Side-chain replacements in a minibinder against a fungal cupin protein

The target is an (S)-ureidoglycine aminohydrolase cupin domain-containing protein from Chaetothyriales.

Target sequence: MPVQHASKIAQYKVPNLPEAGPNVFFGDVLGNKRLTGSYFLLEGPDPSTPPKYPYDESGVLVKGELSIEDETGQKVHLTAGDVFFISEGSTVTFSTPKFALAYKTSNRAHSKL

Starting binder: SNEENAELIKKKKDEFIEKYKGNKDPAVQEIIDIYELMIRKARLGAFDSLDEVRDFLSALDALIDKELN

A model of the two together, with the target as the first chain:
């Protein structure tokens, strides 16, 4: 379809990502073979460190707060409305004291295609 | 409060379960899972007010109508 959309209720359809832990929720929402949009939810205080990024990713914090620390030790702190970019090859750790919800776009195929 | 937000969502979940009791469409369980995630996140502060909760519940009602009616 030329234009895809999802209701905001999709923020609460995000599956648990069990290999990352019971506090990590991640899932693709829309996209194609080249670009995928997804939601990411994190419950604090346990952080999440994904594998080294195999793609570039841009995102925006929708609700709550999120800290991102990269492999150089630099740490950024985001609140709702703040945006971020993570380059291919980066290792980052996500953390929040309570709750973070982000929408992300990544240059990879949608998992359901 | 976070607990008031969560209790409103729980009330709606319980009403949904009763209304669709016996319905075997897999969408029923998917919607229950949505309610449960909303409740968990409400207790963590995902909603700033009951008005915001009602807005998301309205969006969920639209999904319910689409999937089950």
């Amino acid at each position: 379809m030329p234009v895809q959309h999802a209701s905001k209720i999709a923020q609460y359809k995000v599956p648990n990502l069990p290999e990352a832990g019971p506090n990590v929720f991640f899932g693709d929402v829309l996209g194609n073979k080249r670009l995928t949009g997804s939601y990411f939810l994190l419950e604090g205080p346990d952080p999440s460190t994904p594998p080294k990024y195999p793609y570039d990713e841009s995102g925006v914090l929708v609700k709550g707060e999120l800290s991102i620390e990269d492999e150089t030790g630099q740490k950024v702190h985001l609140t709702a409305g703040d945006v971020f970019f993570i380059s291919e090859g980066s290792t980052v750790t996500f953390s929040t004291p309570k709750f973070a919800l982000a929408y992300k776009t990544s240059n990879r195929a949608h998992s359901k295609l | 409060s976070n607990e008031e937000n969560a209790e409103l969502i729980k009330k709606k979940k319980d009403e949904f379960i009763e209304k669709y009791k016996g319905n075997k469409d897999p969408a029923v369980q998917e919607i229950i899972d949505i309610y449960e995630l909303m409740i968990r996140k409400a207790r963590l502060g995902a909603f700033d007010s009951l008005d915001e909760v009602r807005d998301f519940l309205s969006a969920l009602d639209a999904l319910i109508d689409k999937e089950l009616n």

All structures and effects on binding described here are computed predictions, not laboratory measurements.

Step 1. The starting binder, which is the first baseline, receives three replacements: leucine 37 to isoleucine and leucine 44 to proline in helix 2, and leucine 60 to lysine in helix 3. Predicted affinity is far lower. The leucines lie against target Tyr12 and Phe25, Glu43, and Ile9, respectively, but the variant cannot be placed reliably. Proline may disrupt the helix, and lysine may suit the nonpolar Ile9 poorly.

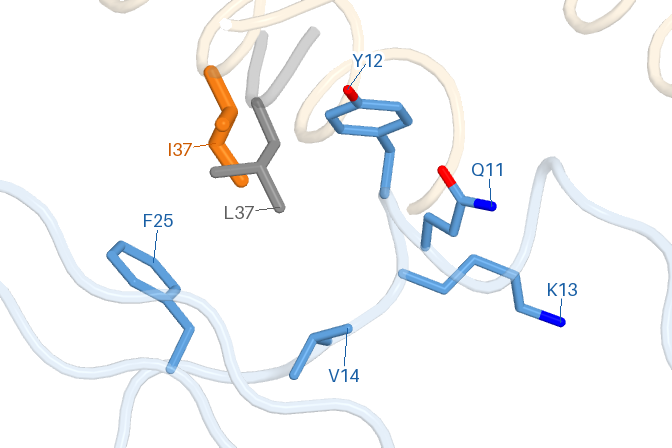
Leucine 37 to isoleucine, overlaid on the baseline near target Tyr12 and Phe25, with the old side chain gray, the new one orange and target residues blue. Only one of the repeated predictions is pictured each time, with dashes for its possible hydrogen bonds; only those that persist from model to model count as bonds in the text.

Step 2. Changing glutamate 52 to aspartate, in helix 3, is expected to reduce affinity greatly. Binder Glu52 forms a salt bridge with target Lys63, whereas the variant has no dependable binding geometry. Aspartate keeps the charge but is one methylene group shorter, which suggests that reach matters here.

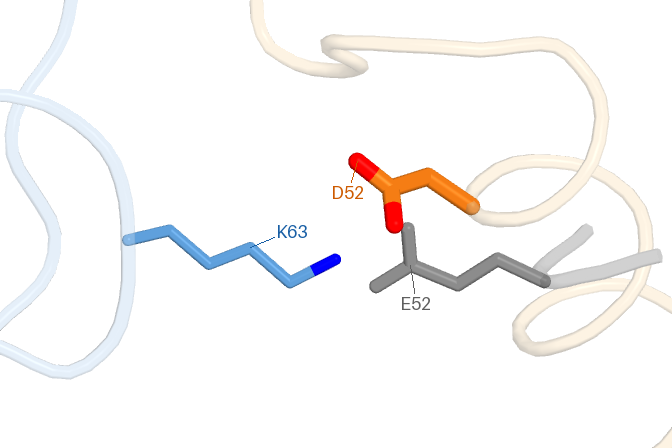
Glutamate 52 to aspartate, beside target Lys63.

Step 3. Glutamate 30 to threonine and leucine 44 to aspartate, both in helix 2, give a better predicted binder, which becomes the baseline. Position 30 has no lasting target contact before or after. Asp44 meets target Phe99 but sits close to the like-charged Glu43, on which the leucine rested. Binder Leu37 shifts from target Phe25 to Leu41, binder Lys41 settles against Glu43, and the backbone of binder Ala46 gains a hydrogen bond to target Lys63. These adjustments may outweigh the repulsion.

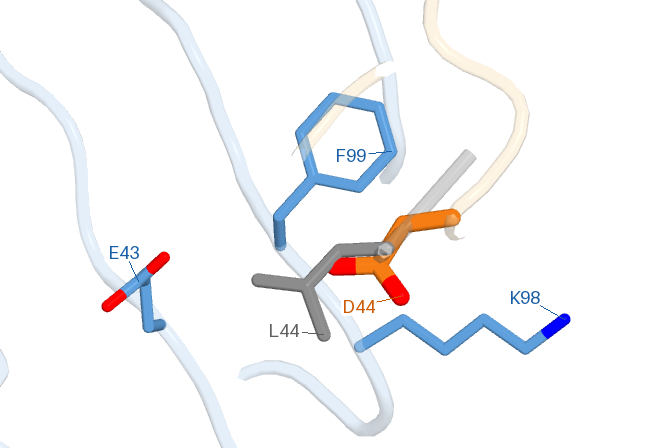
Leucine 44 to aspartate, with target Glu43, Lys98 and Phe99.

Step 4. Phenylalanine 47 to glutamate in the loop, with alanine 59 to phenylalanine in helix 3, is expected to hurt badly. In the baseline, Phe47 rests on target Tyr12, and Ala59 just grazes target Ser7 and Ile9. The variant's contacts are uncertain. Trading an aromatic contact for a charge could be responsible, as could crowding at position 59.

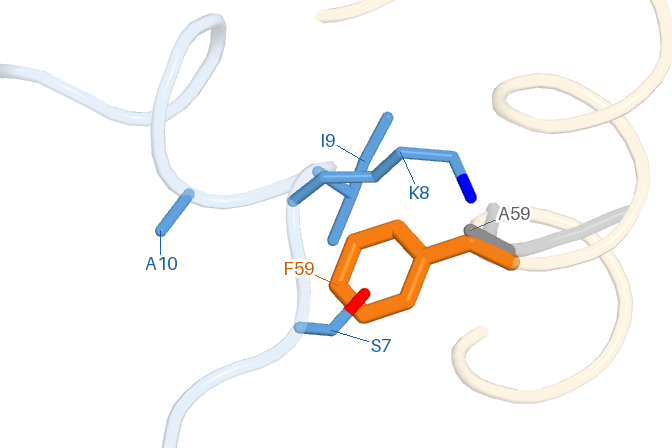
Alanine 59 to phenylalanine, overlaid on the baseline near target Ser7, Lys8 and Ile9.

Step 5. With arginine 40 to glutamate in helix 2, and aspartate 55 to serine and alanine 59 to valine in helix 3, predicted affinity is much lower. No trustworthy complex emerges, but the baseline's salt bridges suggest a reason: binder Arg40 pairs with target Glu43, and binder Asp55 with target Lys8. Neither new residue can preserve its pairing, and valine adds bulk beside target Ile9.

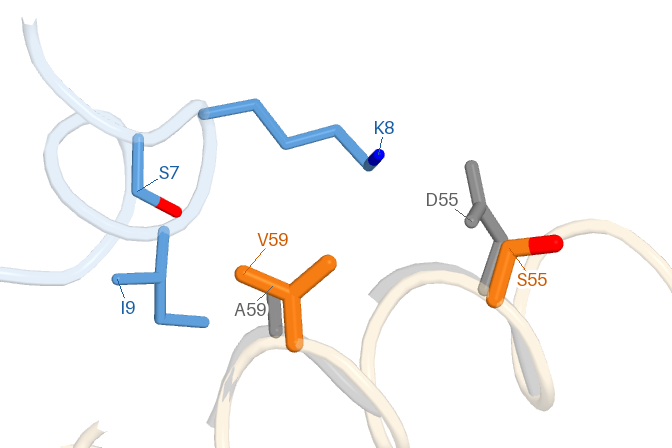
Alanine 59 to valine and aspartate 55 to serine, overlaid on the baseline near target Ser7, Lys8 and Ile9.

Step 6. Arginine 40 to asparagine and lysine 41 to phenylalanine, neighbors in helix 2, make a far poorer predicted binder. Both original residues form salt bridges with target Glu43, and Lys41 also lies along target Tyr12, Leu41 and Phe99. How the variant would sit is unclear, but stripping Glu43 of its positive partners is a plausible cost.

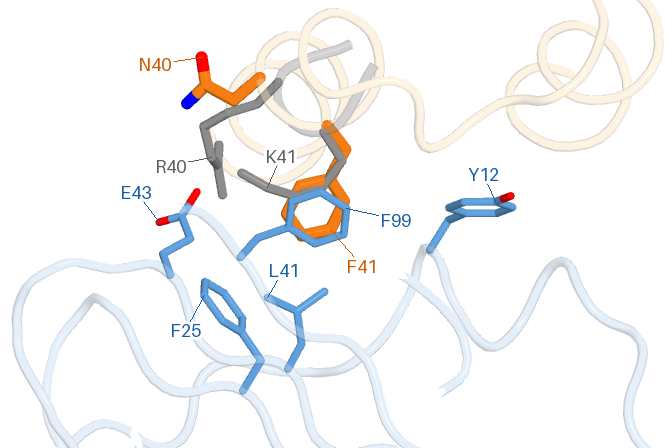
Lysine 41 to phenylalanine and arginine 40 to asparagine, with target Tyr12, Glu43 and Phe99.

Step 7. Methionine 38 to isoleucine in helix 2 and alanine 46 to leucine in the loop are together expected to reduce affinity sharply. Met38 touches target Tyr12, while Ala46 fits against target Phe99 and bonds through its backbone to target Lys63. The new contacts cannot be assigned with confidence. Branched side chains may fit poorly where a flexible one and a small one served.

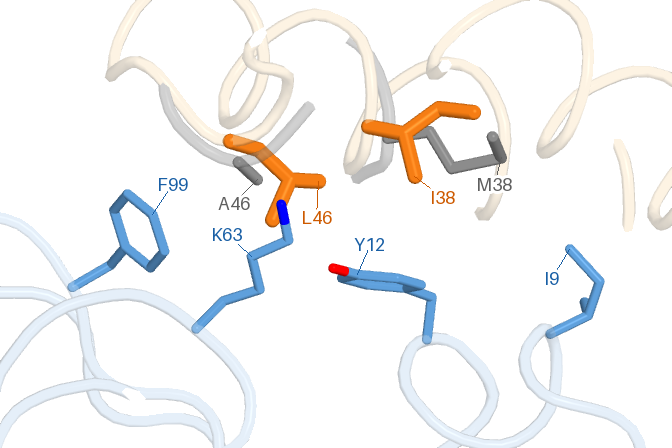
Alanine 46 to leucine and methionine 38 to isoleucine, with target Tyr12, Lys63 and Phe99.

Step 8. Predicted affinity is higher after a single replacement in helix 3, phenylalanine 56 to tyrosine, which is carried forward. The ring keeps its contacts with target Lys8, Gln11 and Tyr12, and the residue gains a hydrogen bond to Gln11. The benefit probably comes from the added hydroxyl, which offers a polar interaction without sacrificing the existing fit.

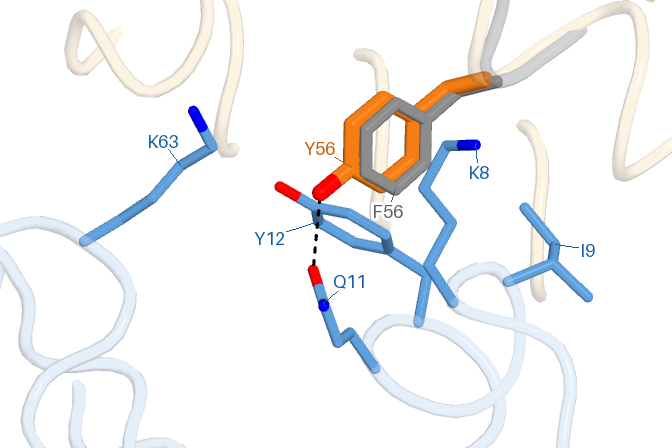
Phenylalanine 56 to tyrosine, with target Lys8, Gln11 and Tyr12.

Step 9. Helix 2 takes glutamate 36 to lysine, lysine 41 to methionine and aspartate 44 to lysine. The combination is expected to enhance affinity and becomes the baseline. Position 36 makes no steady target contact in either form. Met41 gives up the salt bridge to target Glu43 but nestles among target Tyr12, Phe25, Glu43 and Phe99. Lys44 lies along target Glu43 and Lys98 and hydrogen bonds to the backbone of target Gly44. Binder Leu37 and Arg40 now reach Phe25, and Arg40 bonds to the backbone of target Pro22. Relief of the repulsion at Glu43 may contribute, though no replacement is tested alone.

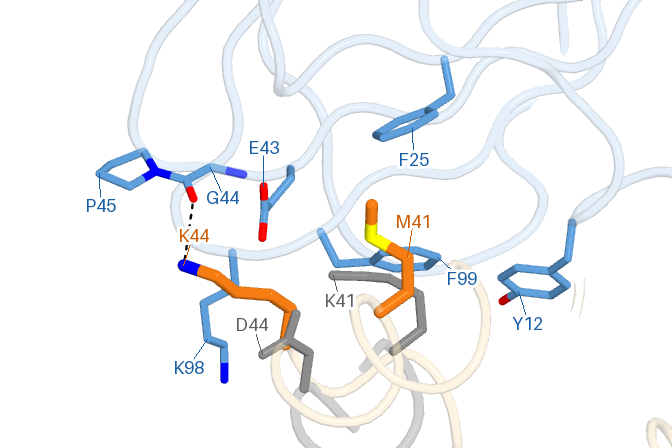
Lysine 41 to methionine and aspartate 44 to lysine, with target Phe25, Glu43, Gly44 and Phe99.

Step 10. Arginine 40 to phenylalanine, in helix 2, yields a poorer predicted binder. The ring still touches target Glu43, but the arginine's salt bridge, its hydrogen bond to target Pro22 and its contact with target Phe25 are gone. Binder Lys44 takes up a salt bridge with Glu43, apparently without making up the loss, so arginine seems to supply more than charge.

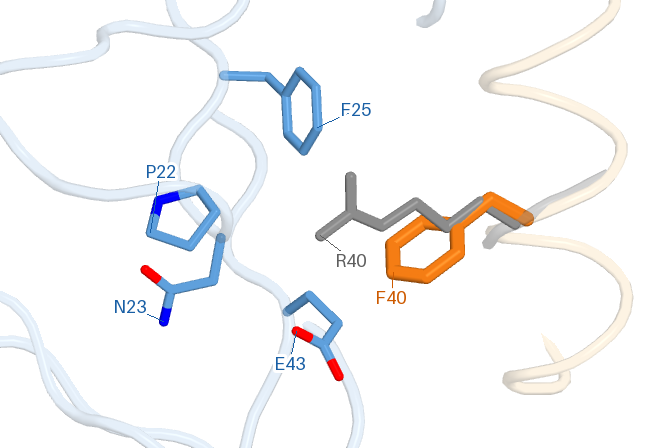
Arginine 40 to phenylalanine, with target Pro22, Phe25 and Glu43.

Step 11. Methionine 41 to tyrosine in helix 2, paired with leucine 60 to valine in helix 3, is expected to hurt. Tyr41 adds contacts with target Leu41 and Leu42 and a hydrogen bond to the backbone of target Glu43. Val60 still meets target Ile9, although binder Leu63 no longer does. Thinner coverage of Ile9 may matter, but the contacts do not clearly explain the result.

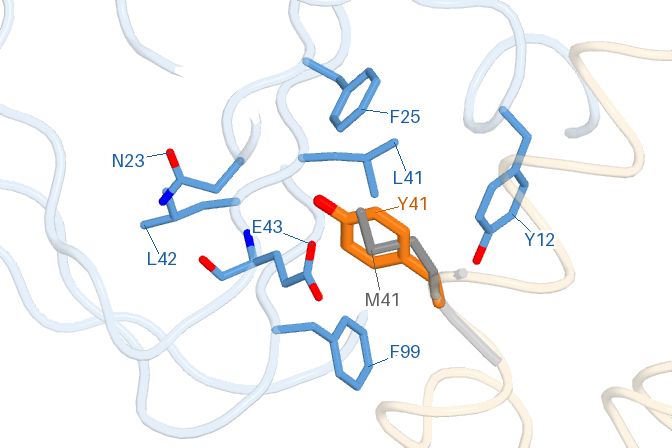
Methionine 41 to tyrosine, with target Tyr12, Leu41, Leu42 and Glu43.

Step 12. Threonine 30 to tryptophan, in helix 2, leaves predicted affinity about the same, and the baseline stands. Threonine only brushes target Lys13, whereas tryptophan lies against it. Binder Met38 gains contact with target Ile9 as binder Leu63 loses it. Extra surface at position 30 appears to be worth little.

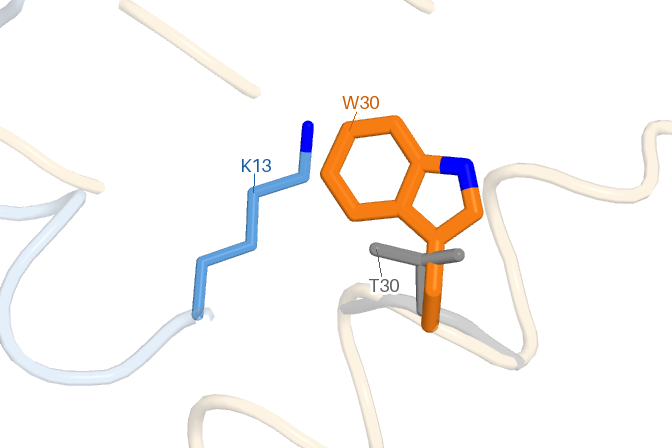
Threonine 30 to tryptophan, beside target Lys13.

Step 13. Lysine 44 to phenylalanine in helix 2 comes with aspartate 55 to glutamate and alanine 59 to threonine in helix 3. Predicted affinity is lower. Glu55 preserves the salt bridge to target Lys8, and Thr59 rests on target Ile9. Phe44 stays against target Glu43 but loses the contact with target Lys98 and the bond to target Gly44, a possible cause that this step cannot isolate.

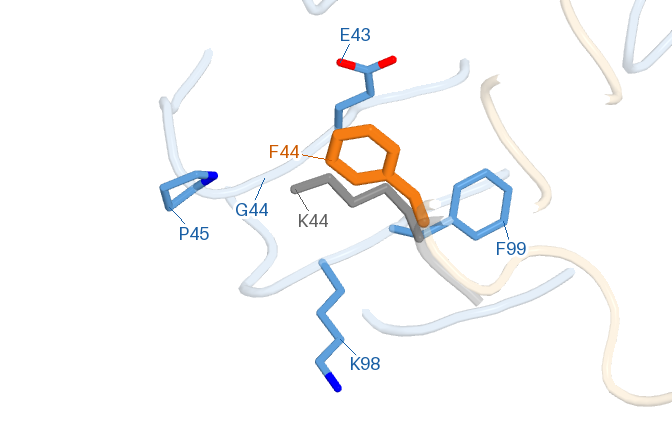
Lysine 44 to phenylalanine, with target Glu43, Gly44 and Lys98.

Step 14. Methionine 38 to tryptophan and lysine 44 to histidine in helix 2, with alanine 59 to tyrosine in helix 3, produce a much poorer predicted binder. Each finds partners on the target: Trp38 hydrogen bonds to the Tyr12 backbone, His44 bonds to Glu43 instead of Gly44, and Tyr59 covers Lys8 and Ile9. However, binder Ile34 loses Ile9 and Tyr12, and binder Leu37 also loses Tyr12. The added bulk may lift helix 2 from this nonpolar patch.

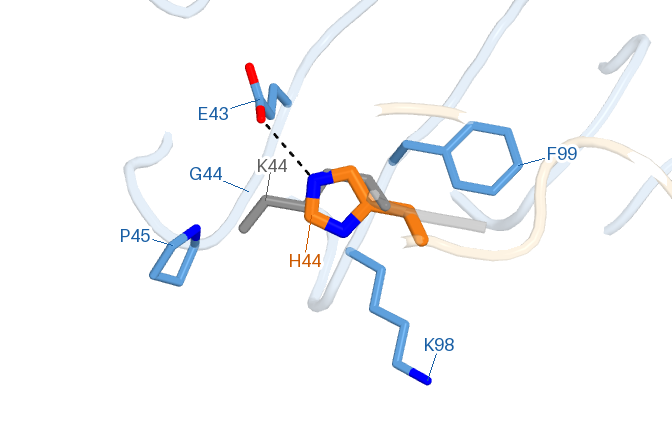
Lysine 44 to histidine, with target Glu43, Lys98 and Phe99.

Step 15. With methionine 41 to alanine and lysine 44 to leucine in helix 2, predicted affinity is essentially unchanged, and the baseline is kept. Ala41 retains only target Tyr12 and Phe99, and Leu44 touches target Glu43 and Phe99. The hydrogen bonds from binder Lys44 to target Gly44 and from binder Ala46 to target Lys63 disappear. The contacts do not account for this tolerance, which suggests that neither bond is indispensable.

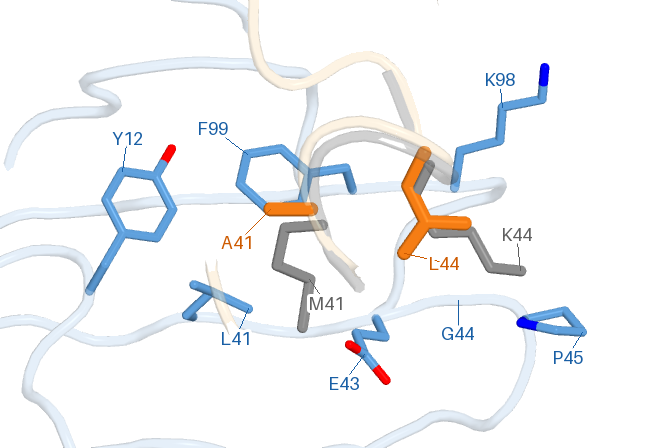
Lysine 44 to leucine and methionine 41 to alanine, with target Tyr12, Glu43 and Phe99.

Step 16. Arginine 40 to lysine in helix 2 and glutamate 52 to proline in helix 3 are expected to reduce affinity. Lys40 keeps the salt bridge to target Glu43 but no longer reaches target Pro22 or Phe25. Target Lys63 loses both its salt bridge with binder Glu52 and its hydrogen bond with binder Ala46. Either replacement could be responsible.

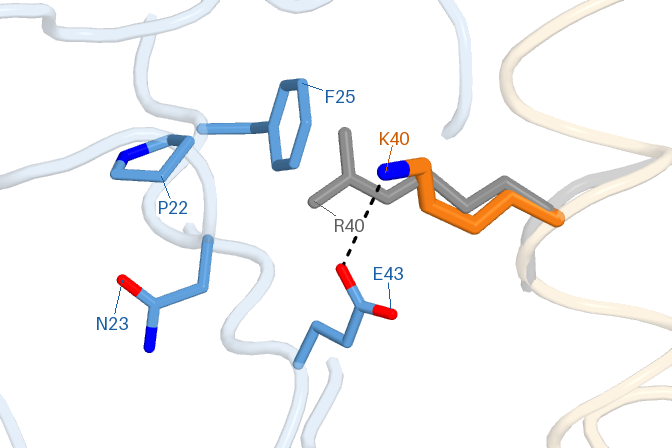
Arginine 40 to lysine, with target Pro22, Phe25 and Glu43.

Step 17. After lysine 44 to tryptophan in helix 2 and tyrosine 56 to tryptophan in helix 3, predicted affinity is far lower. Trp44 bonds to target Glu43 instead of Gly44 and reaches target Phe99. Trp56 adds target Ile9 but forfeits the hydrogen bond to target Gln11, and binder Met41 leaves target Phe25. The large rings may fit less well, though the contacts hardly explain so steep a fall.

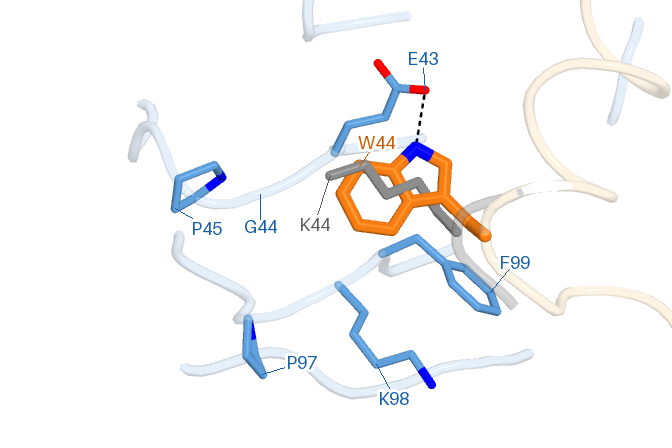
Lysine 44 to tryptophan, with target Glu43, Gly44, Lys98 and Phe99.

The best design is the baseline from step 9, a far better predicted binder than the start, with a confidently modelled interface. It carries Thr30, Lys36, Met41, Lys44 and Tyr56.

Final binder: SNEENAELIKKKKDEFIEKYKGNKDPAVQTIIDIYKLMIRMARKGAFDSLDEVRDYLSALDALIDKELN

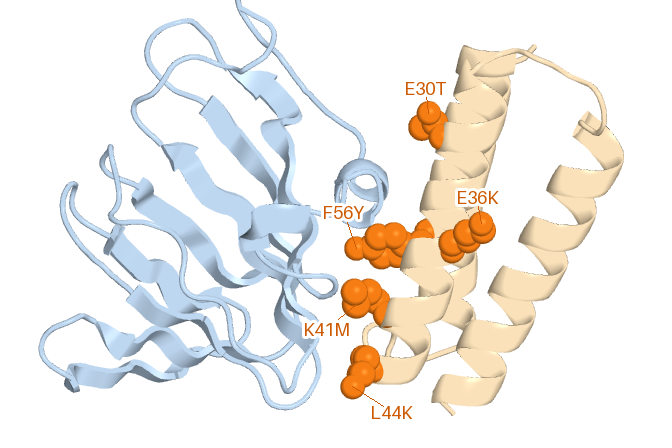
The final complex, with the target pale blue, the binder pale orange and side chains that differ from the start as orange spheres.

The predictions favor a nonpolar center over target Ile9, Tyr12, Phe25 and Phe99, supplied by binder Ile34, Leu37, Met38, Met41, Ala46, Phe47, Leu60 and Leu63. At binder position 56 they prefer tyrosine, which joins this surface and hydrogen bonds to target Gln11. It is the only gain traced to a single replacement.

Around that center, they favor complementary charges with enough reach. Binder Arg40 engages target Glu43, Pro22 and Phe25, binder Asp48 and Glu52 pair with target Lys63, and binder Asp55 pairs with target Lys8. Single replacements support keeping Arg40 and Glu52 in particular. Binder positions 41 and 44 allow more latitude, since alanine with leucine does about as well as methionine with lysine.

The predictions disfavor designs with aromatic rings at binder positions 41 or 44, residues larger than alanine at 46 or 59, or proline in the interface helices, although each of these appears only alongside other replacements. On this target, added bulk often creates new contacts without raising predicted affinity.